Engineer: The target is a glutaredoxin family protein from Pseudomonadota, possibly only one domain of it.
Target sequence: MSLTSSPTPSGSDALQFLIYSRSYCHLCEDLRGALLAALGETAARVEMVDVDADAALVAQYDELVPVLMGCDREGRWVQLCHYHLDEAALRKFLASR
Starting nanobody: QVQLQESGGGLVQPGGSLRLSCTASESTAVIHGMGWYRQISGKERELVARIDTIIRRTDYSDSVKGRFTITRDNTKNTVYLQMNSLKRGDTAVYYCNANIQEKREQSDIWGQGTQVTVSS

Predicted structure:
């Protein structure tokens, strides 16, 4: 999804997530679905990033995939959970935004 | 452990230019992004410019858009901040930050800070 087509609010205040993922990954799609369900109507950008396209990502994330990352107000990425949505971690992250 | 080496900075007249650089030492880390934050005396630290290397975004604060440019040299894990048309209000300590994943652990690494002073 391109940045210009997102319902995300402008500027650094927008909710942004990425999911380190792989092709043919049921857990990855399940994590994405759970995140979207937990966010409900809250506008957010969620980007799926294929770890196999980058050897450094494989080295750090291979056995952890899928990994949910959130972007804080200062533009830095924070790992929230992996494999399955941790709703408490997500809630804490949303409260700190 | 990743360390940041900063260089550049100094004293410049209004309208002048400076270039800051920041190099991350570790080559096996995933660098999610690198950038510059500044502390103006009496104010909270604020974002200046940042490159997100995974989703390939560049962000600037409104106060520096059109005057500052951040670029990255991927071969050296180095970012540069070209600061043109400097104003007295740009006087601050500038901190490099790298947001990394290493040994399966995420961290934020900060530089020591580089003084930029705009004064005639």
């Amino acid at each position: 999804m391109s940045l210009t087509s997102s319902p995300t609010p402008s500027g650094s205040d927008a909710l942004q997530f990425l999911i380190y993922s792989r092709s043919y990954c049921h857990l990855c799609e399940d994590l994405r679905g759970a995140l979207l369900a937990a966010l409900g109507e809250t506008a957010a950008r969620v980007e799926m990033v294929d770890v196999d396209a980058d050897a450094a990502l494989v080295a750090q994330y291979d056995e952890l995939v899928p990994v949910l990352m959130g972007c804080d107000r200062e533009g830095r990425w924070v790992q929230l959970c992996h494999y399955h949505l941790d709703e408490a971690a997500l809630r804490k992250f949303l409260a700190s935004r | 452990q990743v360390q940041l080496q900063e260089s550049g900075g100094g004293l410049v007249q209004p309208g002048g230019s400076l270039r800051l650089s920041c190099t991350a030492s570790e080559s096996t880390a995933v660098i999610h992004g690198m950038g510059w934050y500044r502390q103006i005396s009496g104010k909270e630290r604020e974002l200046v410019a940042r490159i997100d290397t995974i989703i390939r975004r560049t962000d600037y604060s409104d106060s520096v858009k059109g005057r500052f440019t951040i670029t990255r040299d991927n071969t050296k894990n180095t970012v540069y901040l070209q600061m043109n048309s400097l104003k007295r209000g740009d006087t601050a300590v500038y901190y490099c930050n790298a947001n990394i994943q290493e040994k399966r652990e995420q961290s934020d690494i900060w530089g020591q800070g580089t003084q930029v002073t705009v004064s005639s």
What does the binding site look like, and how does the nanobody meet it?

Analyst: Everything we discuss, structures and outcomes alike, is computed, not measured. Residues are counted sequentially along each chain, not by an antibody numbering scheme.

The target offers three kinds of surface. Its strands present Tyr20, Met69 and Trp77, an aromatic and greasy patch. A helix running from Ala56 to Glu63 adds Gln60 and Tyr61. Around these lie charged residues, notably Glu74 and Arg76, and a polar edge near Gln16.

In the starting design, the binder's CDR1 sends His32 to Tyr20, Tyr61, Met69 and Trp77. CDR2 places Asp52 and Ile55 on Trp77 and Arg57 at Gln16. CDR3 sets Gln101 and Arg104 along the helix and Asp108 against Arg76.

Engineer: Take CDR1 first. What does serine in place of Gly33 do?

Analyst: It is predicted to diminish binding, so the working design stays as it is. Neither glycine nor serine has a steady contact with the target, but the modelled pose shifts. The binder's His32 loses its packing on Tyr20 and its hydrogen bond to Tyr61, while Arg50 gains one to the backbone of Glu74. Probably the added side chain, though small, disturbs how neighbouring His32 sits.

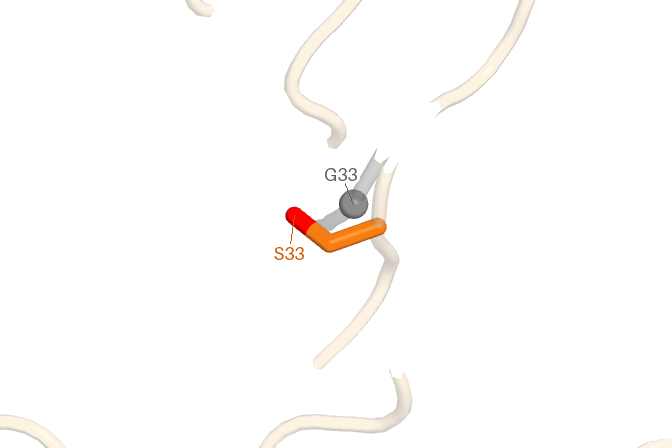
Serine (orange) in place of the binder's Gly33 (gray), with no target residue, which would be blue, close enough to be drawn. The close-ups each come from a single predicted structure, whose polar contacts are dashed; the discussion ignores those that don't recur across predictions.

Engineer: In CDR3, what about lysine in place of Glu102?

Analyst: This candidate is less likely to bind, by the model, and is dropped. Glu102 only grazes the target's Gln60, and the lysine has no reliably predicted position. The substitution reverses a charge, but the contacts don't show why that costs anything.

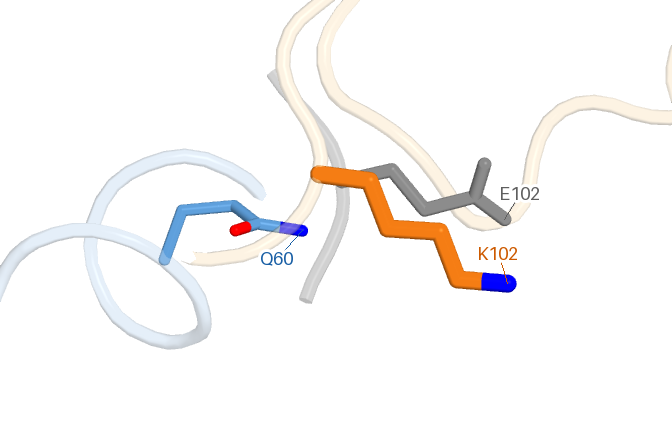
Lysine in place of the binder's Glu102, with the target's Gln60.

Engineer: Next door, asparagine in place of Gln101?

Analyst: Predicted affinity decreases, and glutamine stays. Gln101 lies against Gln60 and Tyr61 on the target's helix. Asparagine carries the same polar group on a shorter side chain, and the model can't place it with confidence. A likely reason is reach: the shorter residue may not cover the helix as well.

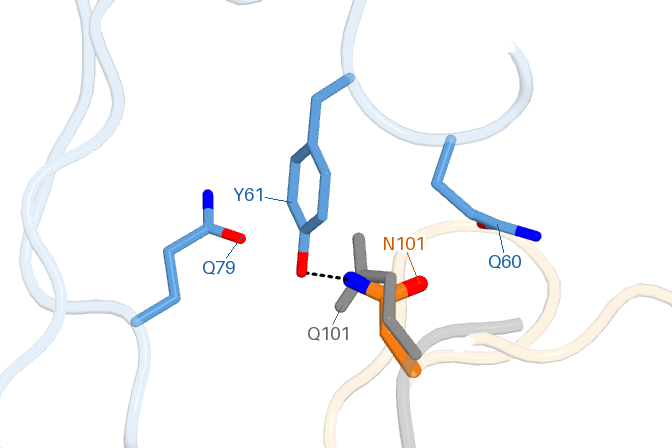
Asparagine in place of the binder's Gln101, near the target's Gln60, Tyr61 and Gln79.

Engineer: Now a paired candidate: alanine in place of Asp52 in CDR2, with arginine in place of Lys103 in CDR3.

Analyst: The pair is a better predicted binder, and both substitutions enter the working design. Asp52 hydrogen-bonds to the target's Trp77 and packs against it; Ala52 keeps only the packing. At 103, lysine and arginine make the same backbone hydrogen bond to Gln60. Perhaps a small nonpolar residue suits the tryptophan better than a charged one, but this candidate alone can't divide the credit.

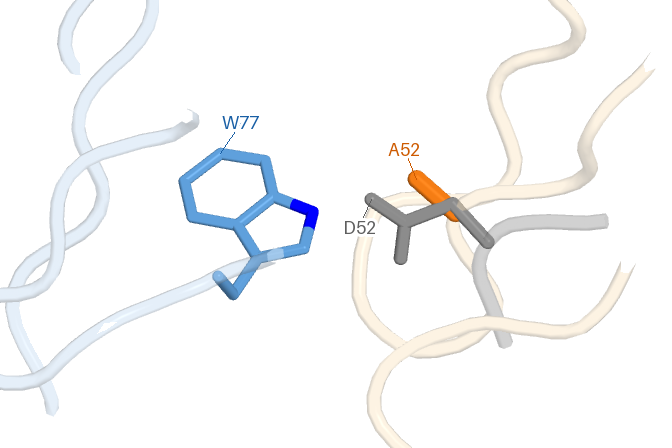
Alanine in place of the binder's Asp52, beside the target's Trp77.

Engineer: With those two in place, what does aspartate in place of Asn99 do in CDR3?

Analyst: Predicted affinity increases, and Asp99 joins the working design. Both residues pack on the target's Arg76 and hydrogen-bond to the backbone of Trp77. Elsewhere, Gln106 loses its packing on Val78. What changes at 99 is the charge, and a negative side chain next to Arg76 is a plausible source of the gain.

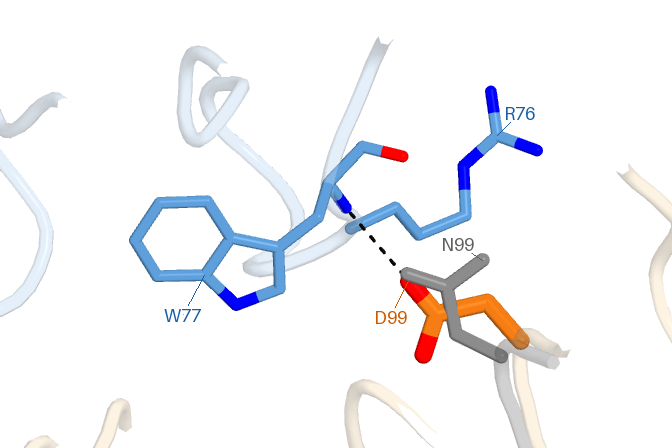
Aspartate in place of the binder's Asn99, near the target's Arg76 and Trp77.

Engineer: And leucine in place of that Asp99, together with tyrosine in place of Arg104?

Analyst: By the model, this one is much less likely to bind. Asp99 has the contacts just described; Arg104 forms a salt bridge with the target's Glu63 and a backbone hydrogen bond to Gln60. Neither replacement is placed reliably. Both substitutions remove a charge that faces an opposite one, which may explain the large drop, though the two can't be separated here.

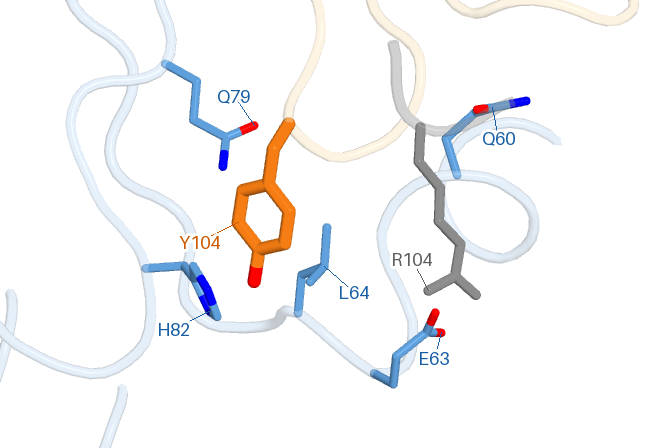
Tyrosine in place of the binder's Arg104, laid onto the earlier design's pose, near the target's Gln60, Glu63, Leu64, Gln79 and His82.

Engineer: Back to position 101, this time with leucine in place of the glutamine.

Analyst: Leucine makes a poorer predicted binder, so Gln101 remains. Instead of packing on Gln60 and Tyr61, the new side chain merely brushes Tyr61 and Gln79. Arg50 also loses its hydrogen bond to the backbone of Gly75, although Tyr37 gains one to Glu74. Leucine is about as large as glutamine but can't hydrogen-bond, so polarity seems to matter here.

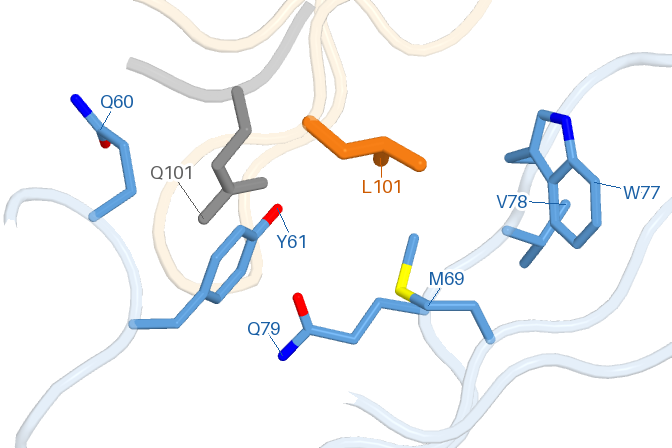
Leucine in place of the binder's Gln101, near the target's Gln60, Tyr61, Met69, Trp77, Val78 and Gln79.

Engineer: What if proline replaces His32 in CDR1, and lysine again replaces Glu102?

Analyst: The pair is predicted to diminish binding severely. His32 hydrogen-bonds to Tyr20 and Tyr61 and packs on Tyr61, Met69 and Trp77; proline keeps only the packing on Trp77. Gln101 also leaves the helix for Met69. Lys102 was already unfavorable alone, but the drop is larger now, which suggests that losing the histidine's ring and hydrogen bonds adds to the damage.

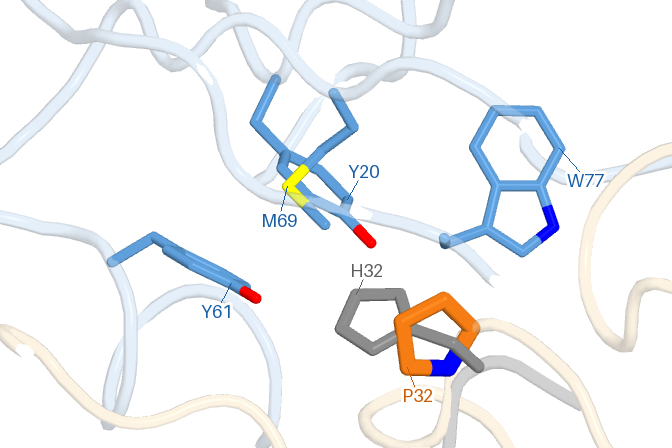
Proline in place of the binder's His32, near the target's Tyr20, Tyr61, Met69 and Trp77.

Engineer: Also in CDR1, methionine in place of Ala29?

Analyst: Binding is predicted to weaken, and alanine is kept. Neither residue holds a steady contact with the target, and the one change nearby looks favorable: Asp59 gains a hydrogen bond to Ser12. The contacts leave this result unexplained.

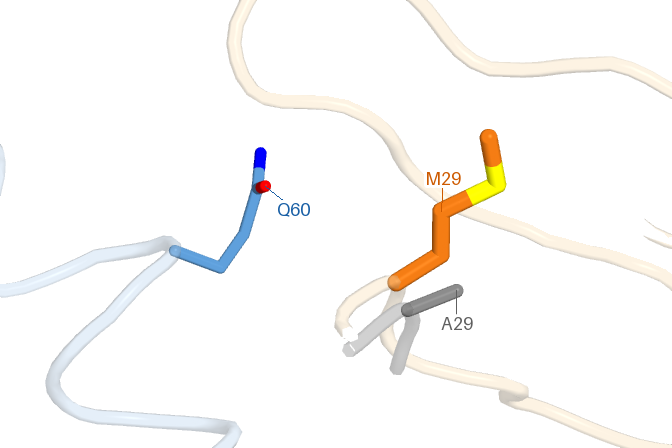
Methionine in place of the binder's Ala29, with the target's Gln60.

Engineer: Then glycine in place of Arg104, on its own?

Analyst: Predicted affinity barely moves, and the working design keeps its arginine. That is notable, because Arg104's salt bridge with Glu63 and its backbone hydrogen bond to Gln60 both disappear, leaving glycine just touching Gln60. The salt bridge, at the protein's surface, apparently adds little in the model.

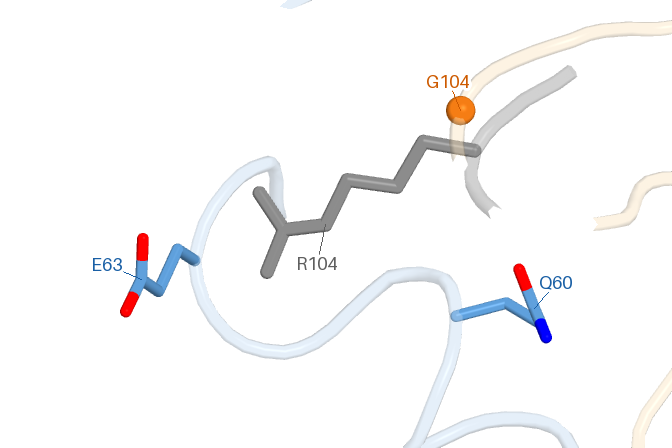
Glycine in place of the binder's Arg104, near the target's Gln60 and Glu63.

Engineer: At the far end of CDR2, glutamine in place of Arg57?

Analyst: That is a poorer predicted binder, and the arginine stays. Arg57 hydrogen-bonds to Gln16 and to the backbone of Ala14, and packs on Gln16 and Cys71. Glutamine keeps only the packing on Gln16. It is shorter and has fewer hydrogen-bonding groups, which probably accounts for the loss.

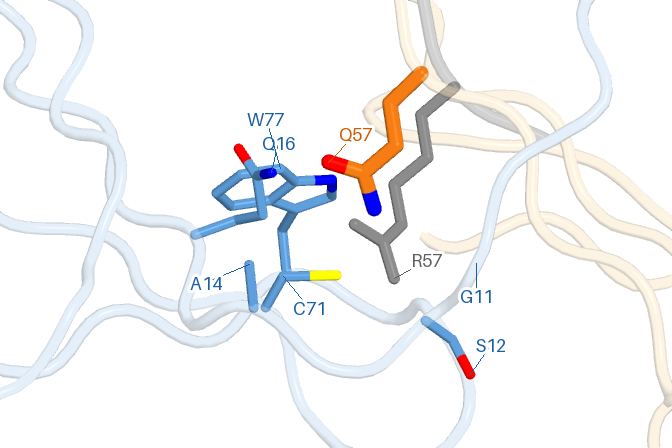
Glutamine in place of the binder's Arg57, near the target's Gly11, Ser12, Ala14, Gln16, Cys71 and Trp77.

Engineer: Still in CDR2, valine in place of Ile55?

Analyst: This substitution is predicted to boost binding, and the working design now carries Val55. Isoleucine packs on Gln16, Glu47 and Trp77; valine keeps the last two and exchanges Gln16 for Leu18. Around it, Val30 gains packing on Tyr61, His32 on Tyr20, and Tyr37 a hydrogen bond to Glu74, while Arg50 loses one to the backbone of Gly75. The slightly smaller side chain may let the other loops settle closer.

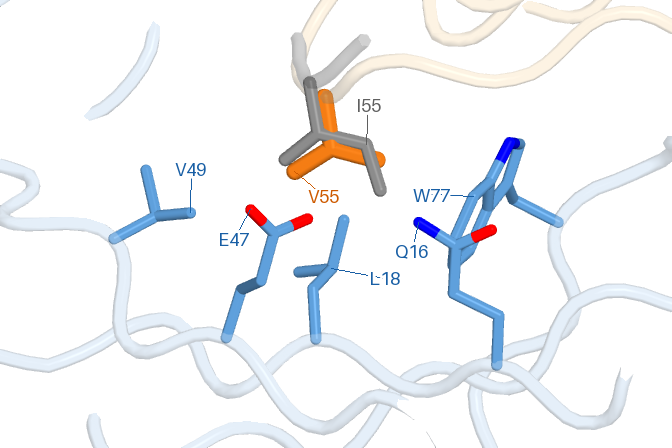
Valine in place of the binder's Ile55, near the target's Gln16, Leu18, Glu47, Val49 and Trp77.

Engineer: Another pair: aspartate in place of Thr28 in CDR1, and lysine in place of Arg103.

Analyst: The model sees no real difference, so nothing is carried forward. Both positions reach the target's Gln60 through backbone hydrogen bonds, and both bonds survive. Asp59 does lose packing on Glu74 and Gly75. Since the contacts at 28 and 103 come from the backbone, it makes sense that the side chains can change cheaply.

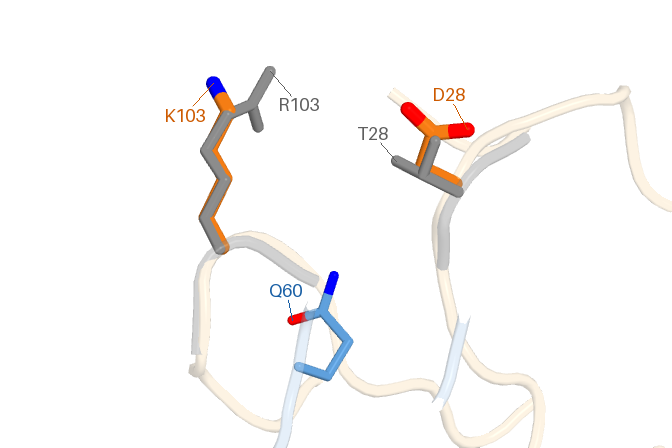
Aspartate in place of Thr28 and lysine in place of Arg103 on the binder, near the target's Gln60.

Engineer: What about isoleucine in place of Val55, combined with leucine in place of Arg104?

Analyst: The combination is less likely to bind, by the model. Isoleucine trades Leu18 for Gln16 again, and Leu104 has no steady contact where Arg104 bonded to Ala59, Gln60 and Glu63. Val30 and His32 lose packing on Tyr61. Glycine at 104 was harmless, which hints that the return to isoleucine matters, but leucine at 104 was never tested alone.

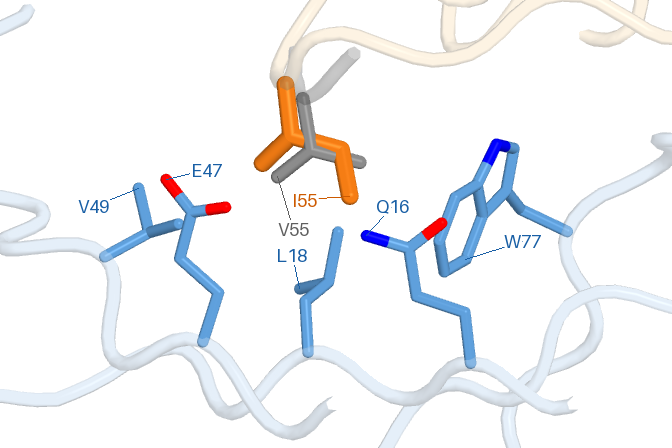
Isoleucine in place of the binder's Val55, near the target's Gln16, Leu18, Glu47, Val49 and Trp77.

Engineer: And leucine in place of Arg103?

Analyst: Predicted binding is essentially unchanged, and Arg103 stays. The backbone hydrogen bond to Gln60 persists, though His32 loses its packing on Tyr20. Again, the backbone appears to do the work at 103.

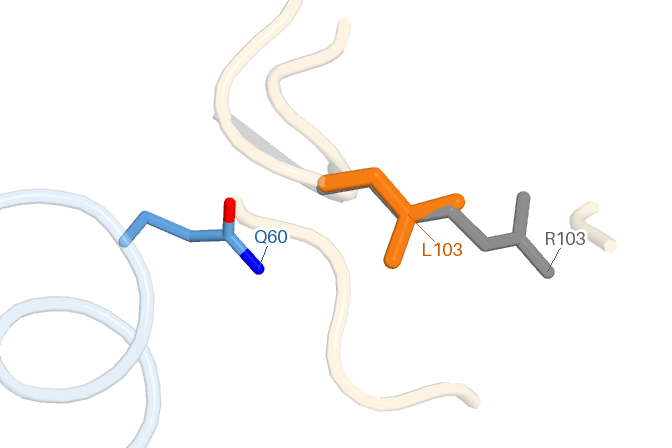
Leucine in place of the binder's Arg103, near the target's Gln60.

Engineer: Early in CDR3, arginine in place of Asn97?

Analyst: Predicted affinity decreases. Asn97 only skims Arg76, whereas Arg97 hydrogen-bonds to the backbone of Glu74. The pose shifts, however, and Val30 loses its packing on Ala56 and Tyr61. The new positive charge also sits close to Arg76, and repulsion between the two is a likely cost.

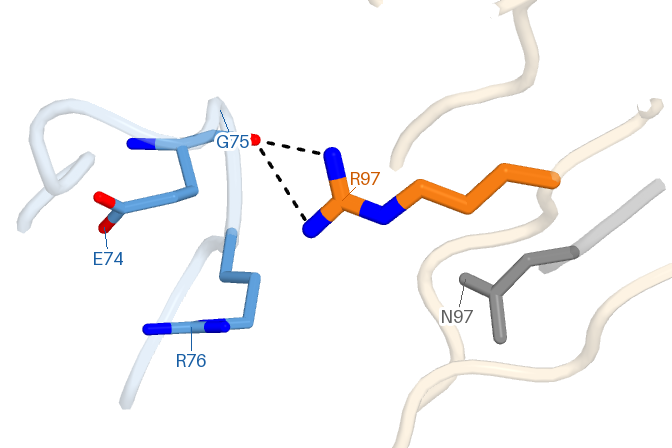
Arginine in place of the binder's Asn97, near the target's Glu74, Gly75 and Arg76.

Engineer: Now two central positions together: leucine in place of His32 and phenylalanine in place of Gln101.

Analyst: This is a far poorer predicted binder. His32 and Gln101 both hydrogen-bond to Tyr61, and His32 also bonds to Tyr20 and packs on Met69 and Trp77. Neither new side chain has a dependable position. Two polar residues give way to greasy ones that can't replace those hydrogen bonds, a probable cause, but their shares can't be separated.

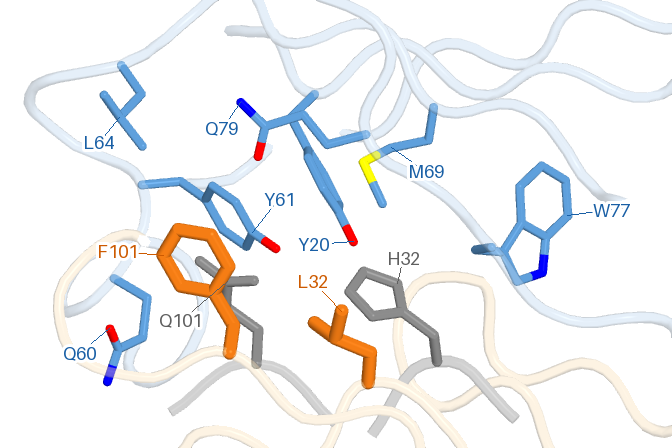
Leucine in place of His32 and phenylalanine in place of Gln101 on the binder, near the target's Tyr20, Gln60, Tyr61, Leu64, Met69, Trp77 and Gln79.

Engineer: Finally, serine in place of Ala29, with glutamate in place of Asp108?

Analyst: The predictions put it level with the working design, which stands. Residue 29 touches the helix only lightly either way. Glutamate keeps aspartate's salt bridge with Arg76 and adds packing on it, while Thr28 loses its backbone hydrogen bond to Gln60. Both acids carry the same charge, which fits the unchanged result.

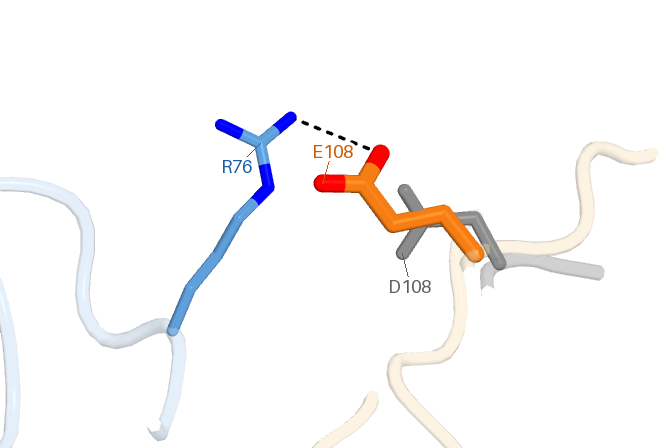
Glutamate in place of the binder's Asp108, near the target's Arg76.

Engineer: So which design ends up best, and what does this target want from a binder?

Analyst: The best is the working design with Ala52, Val55, Asp99 and Arg103, predicted to bind far better than the start.
Final design: QVQLQESGGGLVQPGGSLRLSCTASESTAVIHGMGWYRQISGKERELVARIATIVRRTDYSDSVKGRFTITRDNTKNTVYLQMNSLKRGDTAVYYCNADIQERREQSDIWGQGTQVTVSS

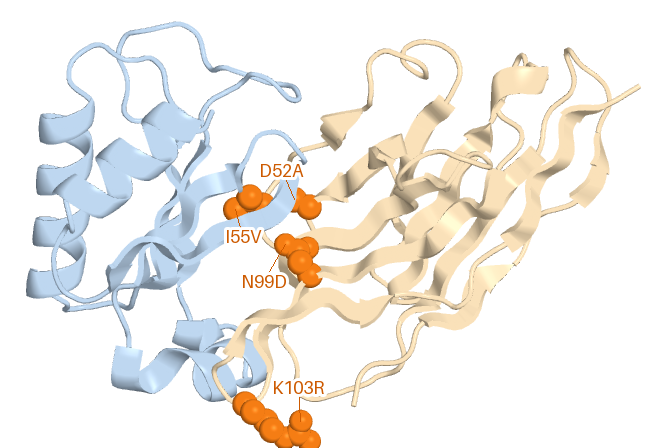
The whole final complex, with the target pale blue, the binder pale orange, and the side chains that differ from the start as orange spheres.

The predictions favor a polar core with snug, small residues beside it. At 32, keep histidine, an aromatic that also hydrogen-bonds to Tyr20 and Tyr61; its replacements did very badly, though always alongside another substitution. At 101, keep glutamine: asparagine and leucine each fell short alone. At 57, a long arginine serves the polar edge around Gln16.

Facing Trp77, valine is favored over isoleucine at 55, and alanine probably suits 52, though it arrived together with Arg103. Facing Arg76, acids fit: aspartate is favored over asparagine at 99, and either acid seems to serve at 108.

Positions 28 and 103 meet Gln60 through their backbone, so their side chains look flexible. Arg104 appears dispensable, since glycine does about as well.

What to avoid, by the same predictions: extra positive charge at 97 or 102, a side chain at 33, methionine at 29, and greasy replacements for the polar residues that meet Tyr61.